# A minibinder for a Streptomyces PGAP1-like domain

The surface this binder covers is a patchwork of short helices and loops, with nonpolar side chains lying among histidines, threonines and exposed backbone. It belongs to a GPI inositol-deacylase PGAP1-like alpha/beta domain-containing protein from Streptomyces. All structures and outcomes here are computed by a structure prediction model, so real binding may differ.

Target sequence: MYLIHGYDPTIKSKGCKKWSTAAKAMKSWGWKGKFVRVGFYAIDQGTGCTVNIAPNGDADTPIRELGKQLAWDIYNRYTVRGKTVDLVGHSMGGLIARAALTGTARHEAGFPSKLYVEDAVTLGTPHRGAMSAYLCQEGRQCADMRATSSFMEWLGPALPQADQGTDWTLIASHADHVATVNTASPELSGAQHLVRYAATTGLTHGKLRTTTDGTYRMNYSNNGSPWRHIRYGAAPIRAAMNGLYWASRW

Starting binder: MTRRELFLRLLRAVLRLYQAAESGSPDARRAKEEFARLFREYEKELERSTDPDIRISLESFREVYRSIRA

Structure prediction before any mutation:
């Protein structure tokens, strides 16, 4: 399982330590595979990353380039050996995951020829851009996250499929004001599962990556089915792991 | 103020709301009230814009407004 954190280019960033609570919980629930915690900033060094795909990276490193480097790490570590992986991205981390599969599925130059990714889960990922990115004055990653950016145009209107298929789960919260539900769980072509926590849950942008326990009011839609409401839905990290195993339980 | 200035004021109000909500700050109620007031005041004027940045962001502003009223 790849764990890909979001935009945080500052020296105060915890880097790959951001995943410690989630990884511990998923292991206690019976996850048997490896965790690959992905770094992509120079400041991610020494923060518990399994790999740093951009050791000299900063806020100016394009998200498409990070997607390319992620694709090669997956290919070289797993796909070349006939093994599949799962991807879990938080915020911009989900855009890095989507970029890896997009460039590969389109057979774009510089991407590997194939990837095996069985499941992809995004937590608060601005698939259609984040409006807060219009306040950024610096940095390519911030510019890439604008809805009108060339990067968003390149991603296009659909979620990509890796070789042998990919099941996409988009987890959002109405209490997330950084990546609102219209961008974090949009009804894109290729999105098999949409999960939207109620505003009253208080599940903010950061809490989507860290909340492992409790039950939460949510709406969900599977494979284009009518939205269903449940009162006691799983916490975001449990819902993410459920998306990897069950694809229909939230 | 121009439509772009109204837009940027709403964006700053959303950012303050996010920061207060993430930290659990007691300022969260004030940030909600400020965003709601500015959104009610500015929505109609912003809706008239042809700027694609503003037009795309209006749906997200409406979602934030619905969310803080829940």
């Amino acid at each position: 399982m790849y764990l890909i954190h979001g935009y945080d280019p500052t020296i105060k960033s915890k880097g790959c330590k951001k995943w410690s609570t989630a990884a511990k919980a998923m292991k206690s629930w019976g996850w048997k595979g490896k965790f690959v915690r992905v770094g992509f900033y120079a400041i991610d060094q020494g923060t518990g990353c399994t790999v740093n795909i951009a050791p000299n990276g900063d806020a100016d490193t394009p998200i498409r380039e990070l997607g390319k480097q992620l694709a090669w790490d997956i290919y070289n570590r797993y796909t070349v050996r006939g093994k599949t992986v799962d991807l879990v991205g938080h915020s911009m981390g989900g855009l890095i995951a989507r970029a890896a599969l997009t460039g590969t599925a389109r057979h774009e130059a510089g991407f590997p020829s194939k990837l095996y990714v069985e499941d992809a889960v995004t937590l608060g990922t601005p698939h259609r851009g984040a409006m807060s990115a219009y306040l950024c004055q610096e940095g390519r990653q911030c510019a890439d996250m604008r809805a009108t950016s060339s990067f968003m145009e390149w991603l296009g209107p659909a979620l990509p499929q890796a070789d042998q298929g990919t099941d996409w789960t988009l987890i959002a919260s109405h209490a997330d004001h950084v990546a609102t539900v219209n961008t974090a769980s949009p009804e894109l072509s290729g999105a098999q599962h949409l999960v939207r926590y109620a505003a009253t849950t208080g599940l903010t942008h950061g809490k989507l990556r860290t909340t492992t326990d409790g039950t939460y009011r949510m709406n969900y839609s599977n494979n284009g089915s009518p939205w269903r409401h449940i009162r006691y839905g799983a916490a975001p990290i449990r819902a993410a792991m459920n998306g990897l195993y069950w694809a229909s339980r939230w | 103020m121009t439509r772009r200035e109204l837009f940027l004021r709403l964006l700053r109000a959303v950012l303050r709301l996010y920061q207060a909500a993430e930290s659990g700050s007691p300022d969260a109620r004030r940030a909600k009230e400020e965003f709601a007031r500015l959104f009610r005041e500015y929505e109609k004027e912003l809706e008239r814009s042809t700027d694609p940045d503003i037009r795309i962001s209006l749906e997200s502003f409406r979602e934030v407004y619905r969310s803080i009223r829940a």

The 70-residue binder meets the target with helices 1 and 3. Residues numbered up to 70 are the binder's, and those above 100 are the target's. Each design is made from, and compared with, the template, meaning the best design so far.

## The patch around M131 and L135

What does F61L do in helix 3?

Result: Predicted affinity rises, and F61L enters the template. Both side chains rest against target M131, so the contacts do not explain the gain. Leucine may simply fit beside the methionine more easily than a rigid ring.

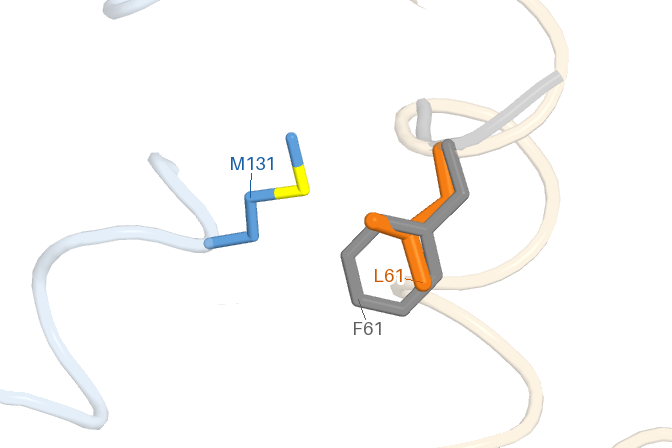
F61L beside M131, with the old side chain gray, the new one orange and the target's residues blue. Throughout, dashed lines are the polar contacts of just the one model drawn; the text goes by what most predictions agree on, which may be fewer bonds.

How does R12H in helix 1 fare?

Result: Predicted binding is essentially unchanged, and the template keeps R12. Histidine lies against target L135 as arginine does, suggesting that this contact does not need arginine's charge.

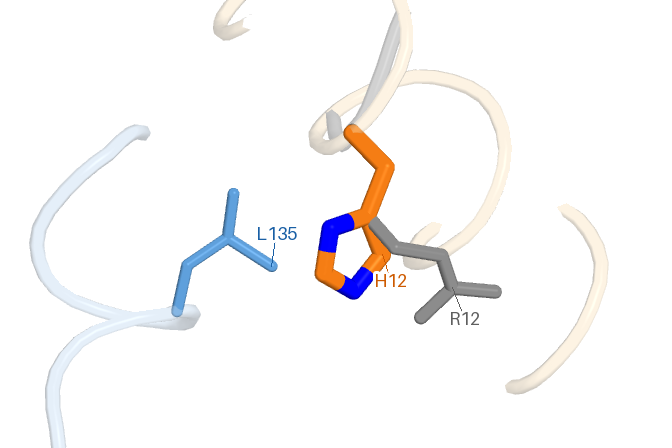
R12H next to target L135.

What happens with F7M and S60Q together?

Result: The modelled interaction gets stronger, and both substitutions are carried forward. M7 takes over the ring's contact with target Y134. S60 hydrogen-bonds to T180 and N182, whereas the longer Q60 reaches the backbone of G129 and M131. Meanwhile, E63 trades its bond to H174 for bonds to T180 and the backbone of V181 and N182. This rearranged network may explain the gain, though F7M could also contribute.

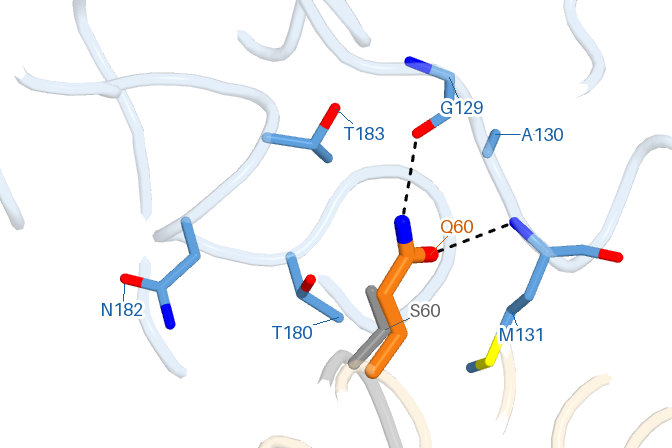
S60Q among target G129, M131, T180 and N182.

What comes of pairing L8V with V64I?

Result: Predicted affinity falls sharply, and the template stands. Shortening L8 removes its packing on target Y134, leaving a valine that only grazes L135. The larger I64 adds M131 and T180 to its H177 contact. Lost packing or new crowding could be responsible.

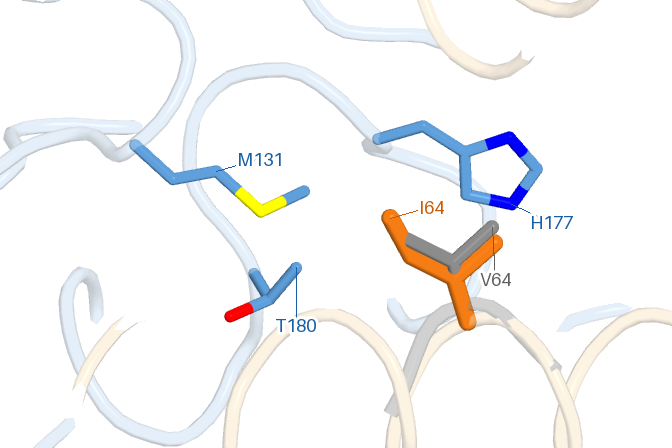
V64I with target M131, H177 and T180.

What about L11V and L15M, a turn apart in helix 1?

Result: The pair is predicted to improve binding and joins the template. V11 retains leucine's contacts with target M131 and L135. M15 keeps L135 and also reaches S132 and V178. A flexible methionine beside a smaller neighbour may follow this surface more closely, but neither substitution is tested alone.

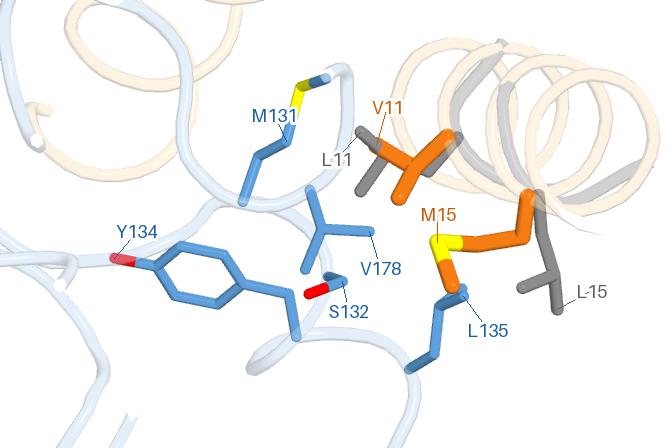
L11V and L15M facing target M131, S132, L135 and V178.

What is the effect of L61Q?

Result: The modelled interaction gets weaker, so L61 stays. Glutamine still touches target M131, but probably pays for burying a polar amide against it. Of the three residues tried here, the compact, nonpolar leucine fares best.

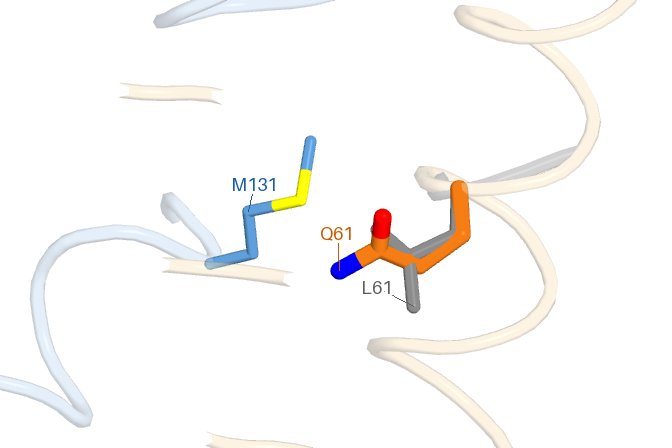
L61Q beside target M131.

## The G129 loop and H177

How does the binder respond to Q60V?

Result: This substitution is predicted to impair binding severely and is dropped. The model no longer places the binder with confidence, so the new contacts are unknown. Valine has no side-chain group that could replace glutamine's hydrogen bonds to the G129 and M131 backbone, a likely reason for the loss.

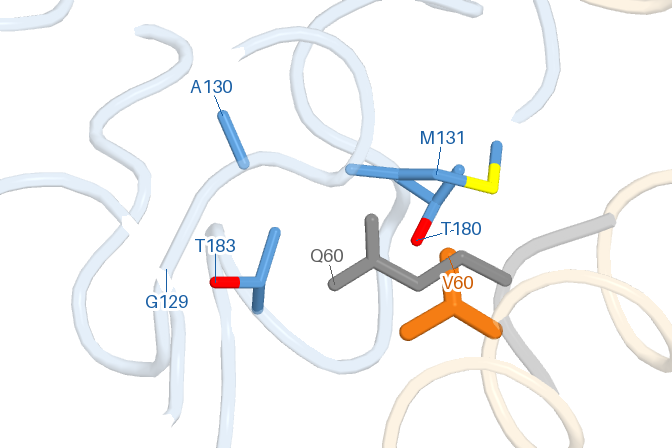
Q60V near target G129, A130 and M131.

What follows from V14A together with L17V?

Result: Predicted affinity falls steeply, and neither is kept. V14 sits against target M131 and H177, and L17 against H177, but their shorter replacements hardly reach these partners. The pair probably leaves a gap, which new contacts from D53 to T148 and E63 to N182 do not offset.

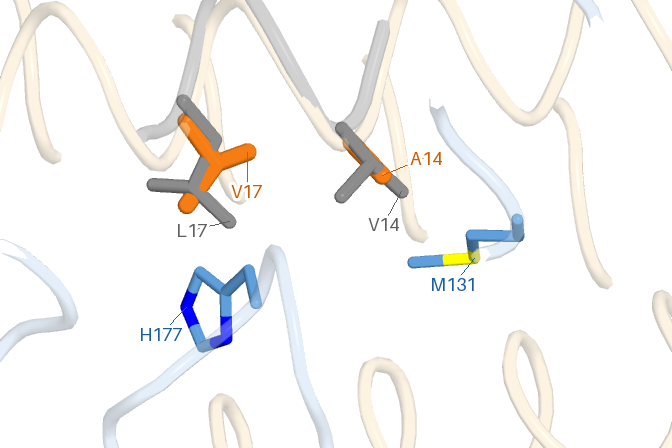
V14A and L17V opposite target M131 and H177.

## From L135 across to T180 and H205

How do V11I and E63D fare together?

Result: The modelled interaction weakens, leaving the template unchanged. I11 touches target M131 and L135 just as valine does. D63 hydrogen-bonds to T180 and N182 but loses glutamate's bonds to the V181 and N182 backbone. Aspartate is one carbon shorter, which makes lost reach a plausible cause.

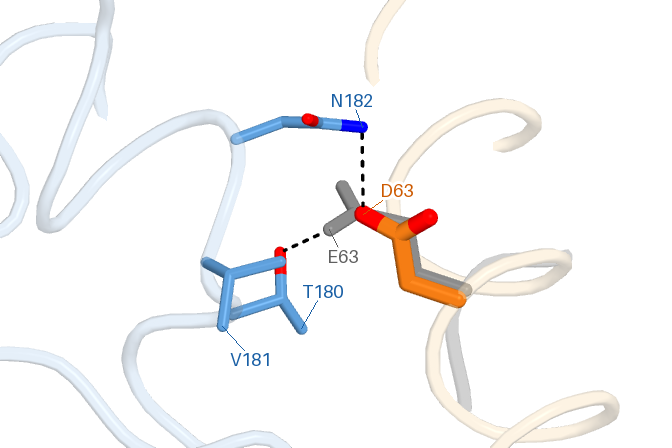
E63D beside target T180, V181 and N182.

What does combining R12Q with Q60L do?

Result: Predicted affinity falls a long way, and both are discarded. No reliable binding arrangement emerges. Since position 12 tolerates histidine, suspicion rests on Q60L: leucine approaches glutamine's size but cannot form its hydrogen bonds to the target backbone.

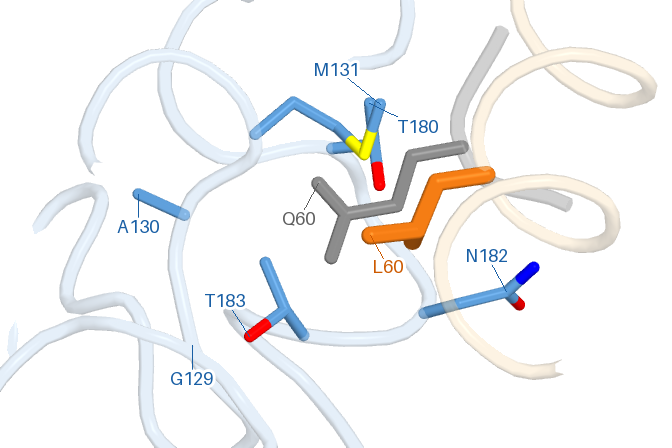
Q60L near target G129, M131 and T180.

What happens with Y18H in helix 1?

Result: The modelled interaction gets much weaker, and Y18 remains. Histidine still meets target V178 and H205, although the distant E63 loses its bond to the V181 backbone. These contacts only partly explain so large a drop. The smaller, more polar ring may cover the two residues less well.

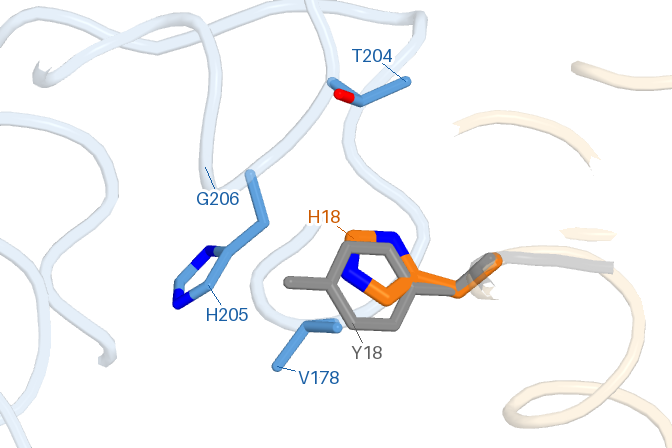
Y18H with target V178 and H205.

What is the outcome of R4K with E63D?

Result: The pair is predicted to impair binding and is not adopted. R4 only brushes target Y134, and lysine makes no lasting contact. D63 bonds to N182 but loses the hydrogen bonds to T180 and the backbone, again pointing to the shorter acid.

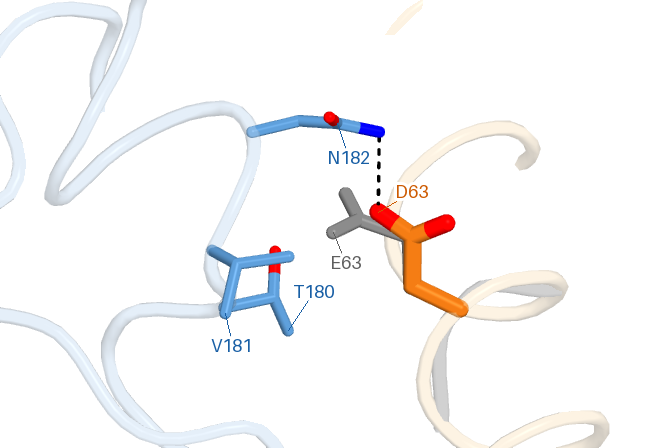
E63D facing target T180, V181 and N182.

## Around T148 and H174

How about V11I with P52I in helix 3?

Result: Predicted affinity holds about level, and the template stays as it is. I11 adds target S132 to its contacts, and I52 settles against T148, which proline scarcely reaches. Extra contact brings no evident benefit here. The apparent tolerance of I11 also suggests that E63D causes the loss when those two are paired.

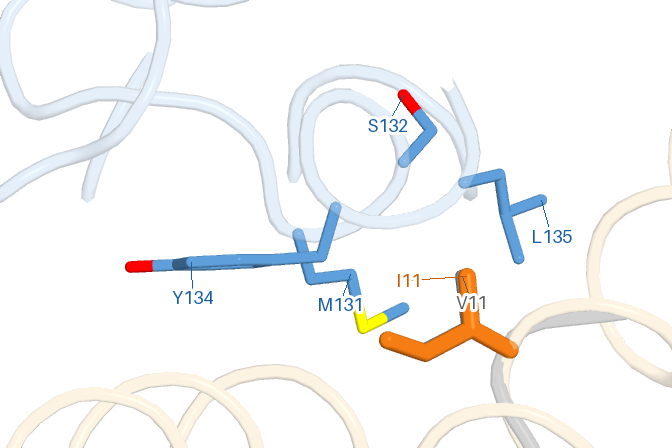
V11I among target M131, S132 and L135.

What does S67A do near the end of helix 3?

Result: The modelled interaction is about as strong as before, and S67 is retained. Alanine gives up the hydrogen bond to the target H174 backbone and only skims H174, H177 and A199. That bond seems to contribute little, perhaps because water can replace it.

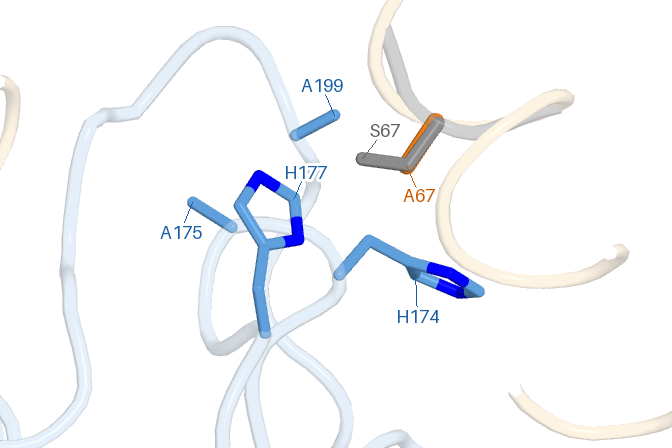
S67A near target H174, H177 and A199.

What comes of D53N alongside E63D?

Result: Predicted affinity falls heavily, and neither is carried forward. N53 preserves aspartate's hydrogen bonds to target Y134 and T148 and adds packing on T148. D63 again loses the bonds to T180 and the backbone. The drop exceeds those of the other E63D designs, hinting that the charge on D53 matters, since a carboxylate generally accepts hydrogen bonds more strongly than an amide.

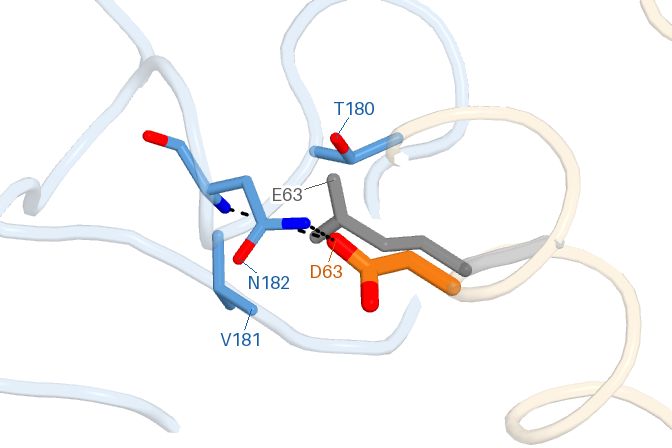
E63D alongside target T180, V181 and N182.

## Between M131 and T180

How do S57V and Q60N fare in helix 3?

Result: Together they are predicted to impair binding, so the template is unchanged. V57 packs against target M131 and Y134, which serine hardly touches. N60 bonds to T180 instead of the G129 and M131 backbone, and E63 swings back to H174, losing its bonds to T180, V181 and N182. This resembles the arrangement with S60, suggesting that asparagine is polar enough but too short.

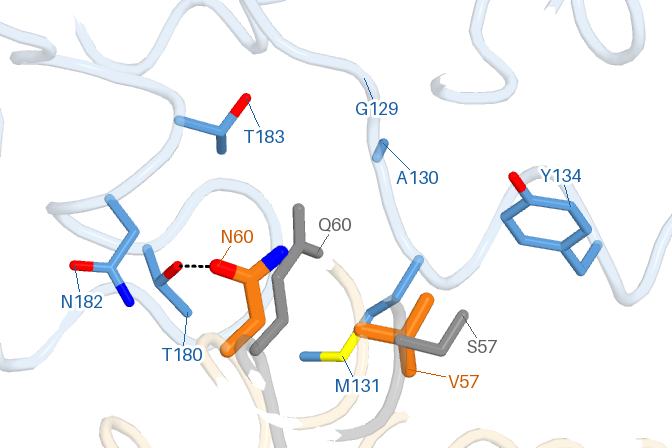
Q60N and S57V with target G129, M131, Y134 and T180.

What happens when V11E accompanies Q60H?

Result: The modelled interaction gets far weaker, and both are set aside. The binder's position becomes too uncertain to read contacts from. V11E puts a charge where valine meets the nonpolar M131 and L135, while Q60H replaces a flexible amide with a ring. Either could disrupt the fit.

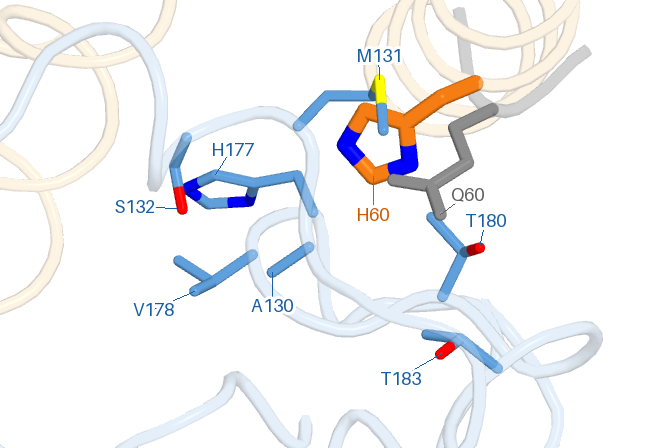
Q60H near target M131, H177 and T180.

## The whole interface

The best design carries F7M, L11V, L15M, S60Q and F61L. Its predicted binding is far stronger than that of the starting binder, and its interface is modelled with confidence.

Final binder: MTRRELMLRLVRAVMRLYQAAESGSPDARRAKEEFARLFREYEKELERSTDPDIRISLEQLREVYRSIRA

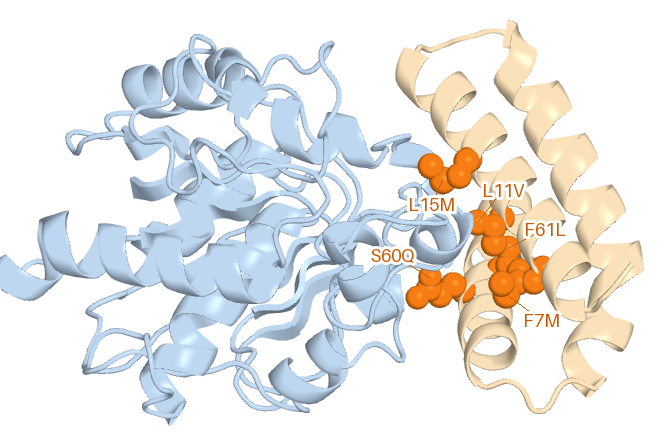
The final complex, with the target pale blue, the binder pale orange and the side chains that differ from the start as orange spheres.

## What this target wants from a binder

The predictions favor well-fitted nonpolar side chains over target M131, Y134, L135, H177 and V178. That means leucine at binder position 61, valine or isoleucine at 11, methionine at 15 and tyrosine at 18. M7, L8, V14, L17 and V64 complete this surface, though the evidence for them comes from paired substitutions.

They also favor polar side chains long enough to reach the target backbone: Q60 for G129 and M131, and E63 for V181 and N182. D53 appears best left charged beside Y134 and T148. E22, which is never varied, hydrogen-bonds to T204 and the G206 and K207 backbone. Positions 12, 52 and 67 seem more forgiving.

The changes to avoid, on these predictions, are nonpolar residues at 60, shorter side chains at 60 or 63, trimming 14 and 17 together, histidine at 18, glutamine at 61 and probably a charge at 11.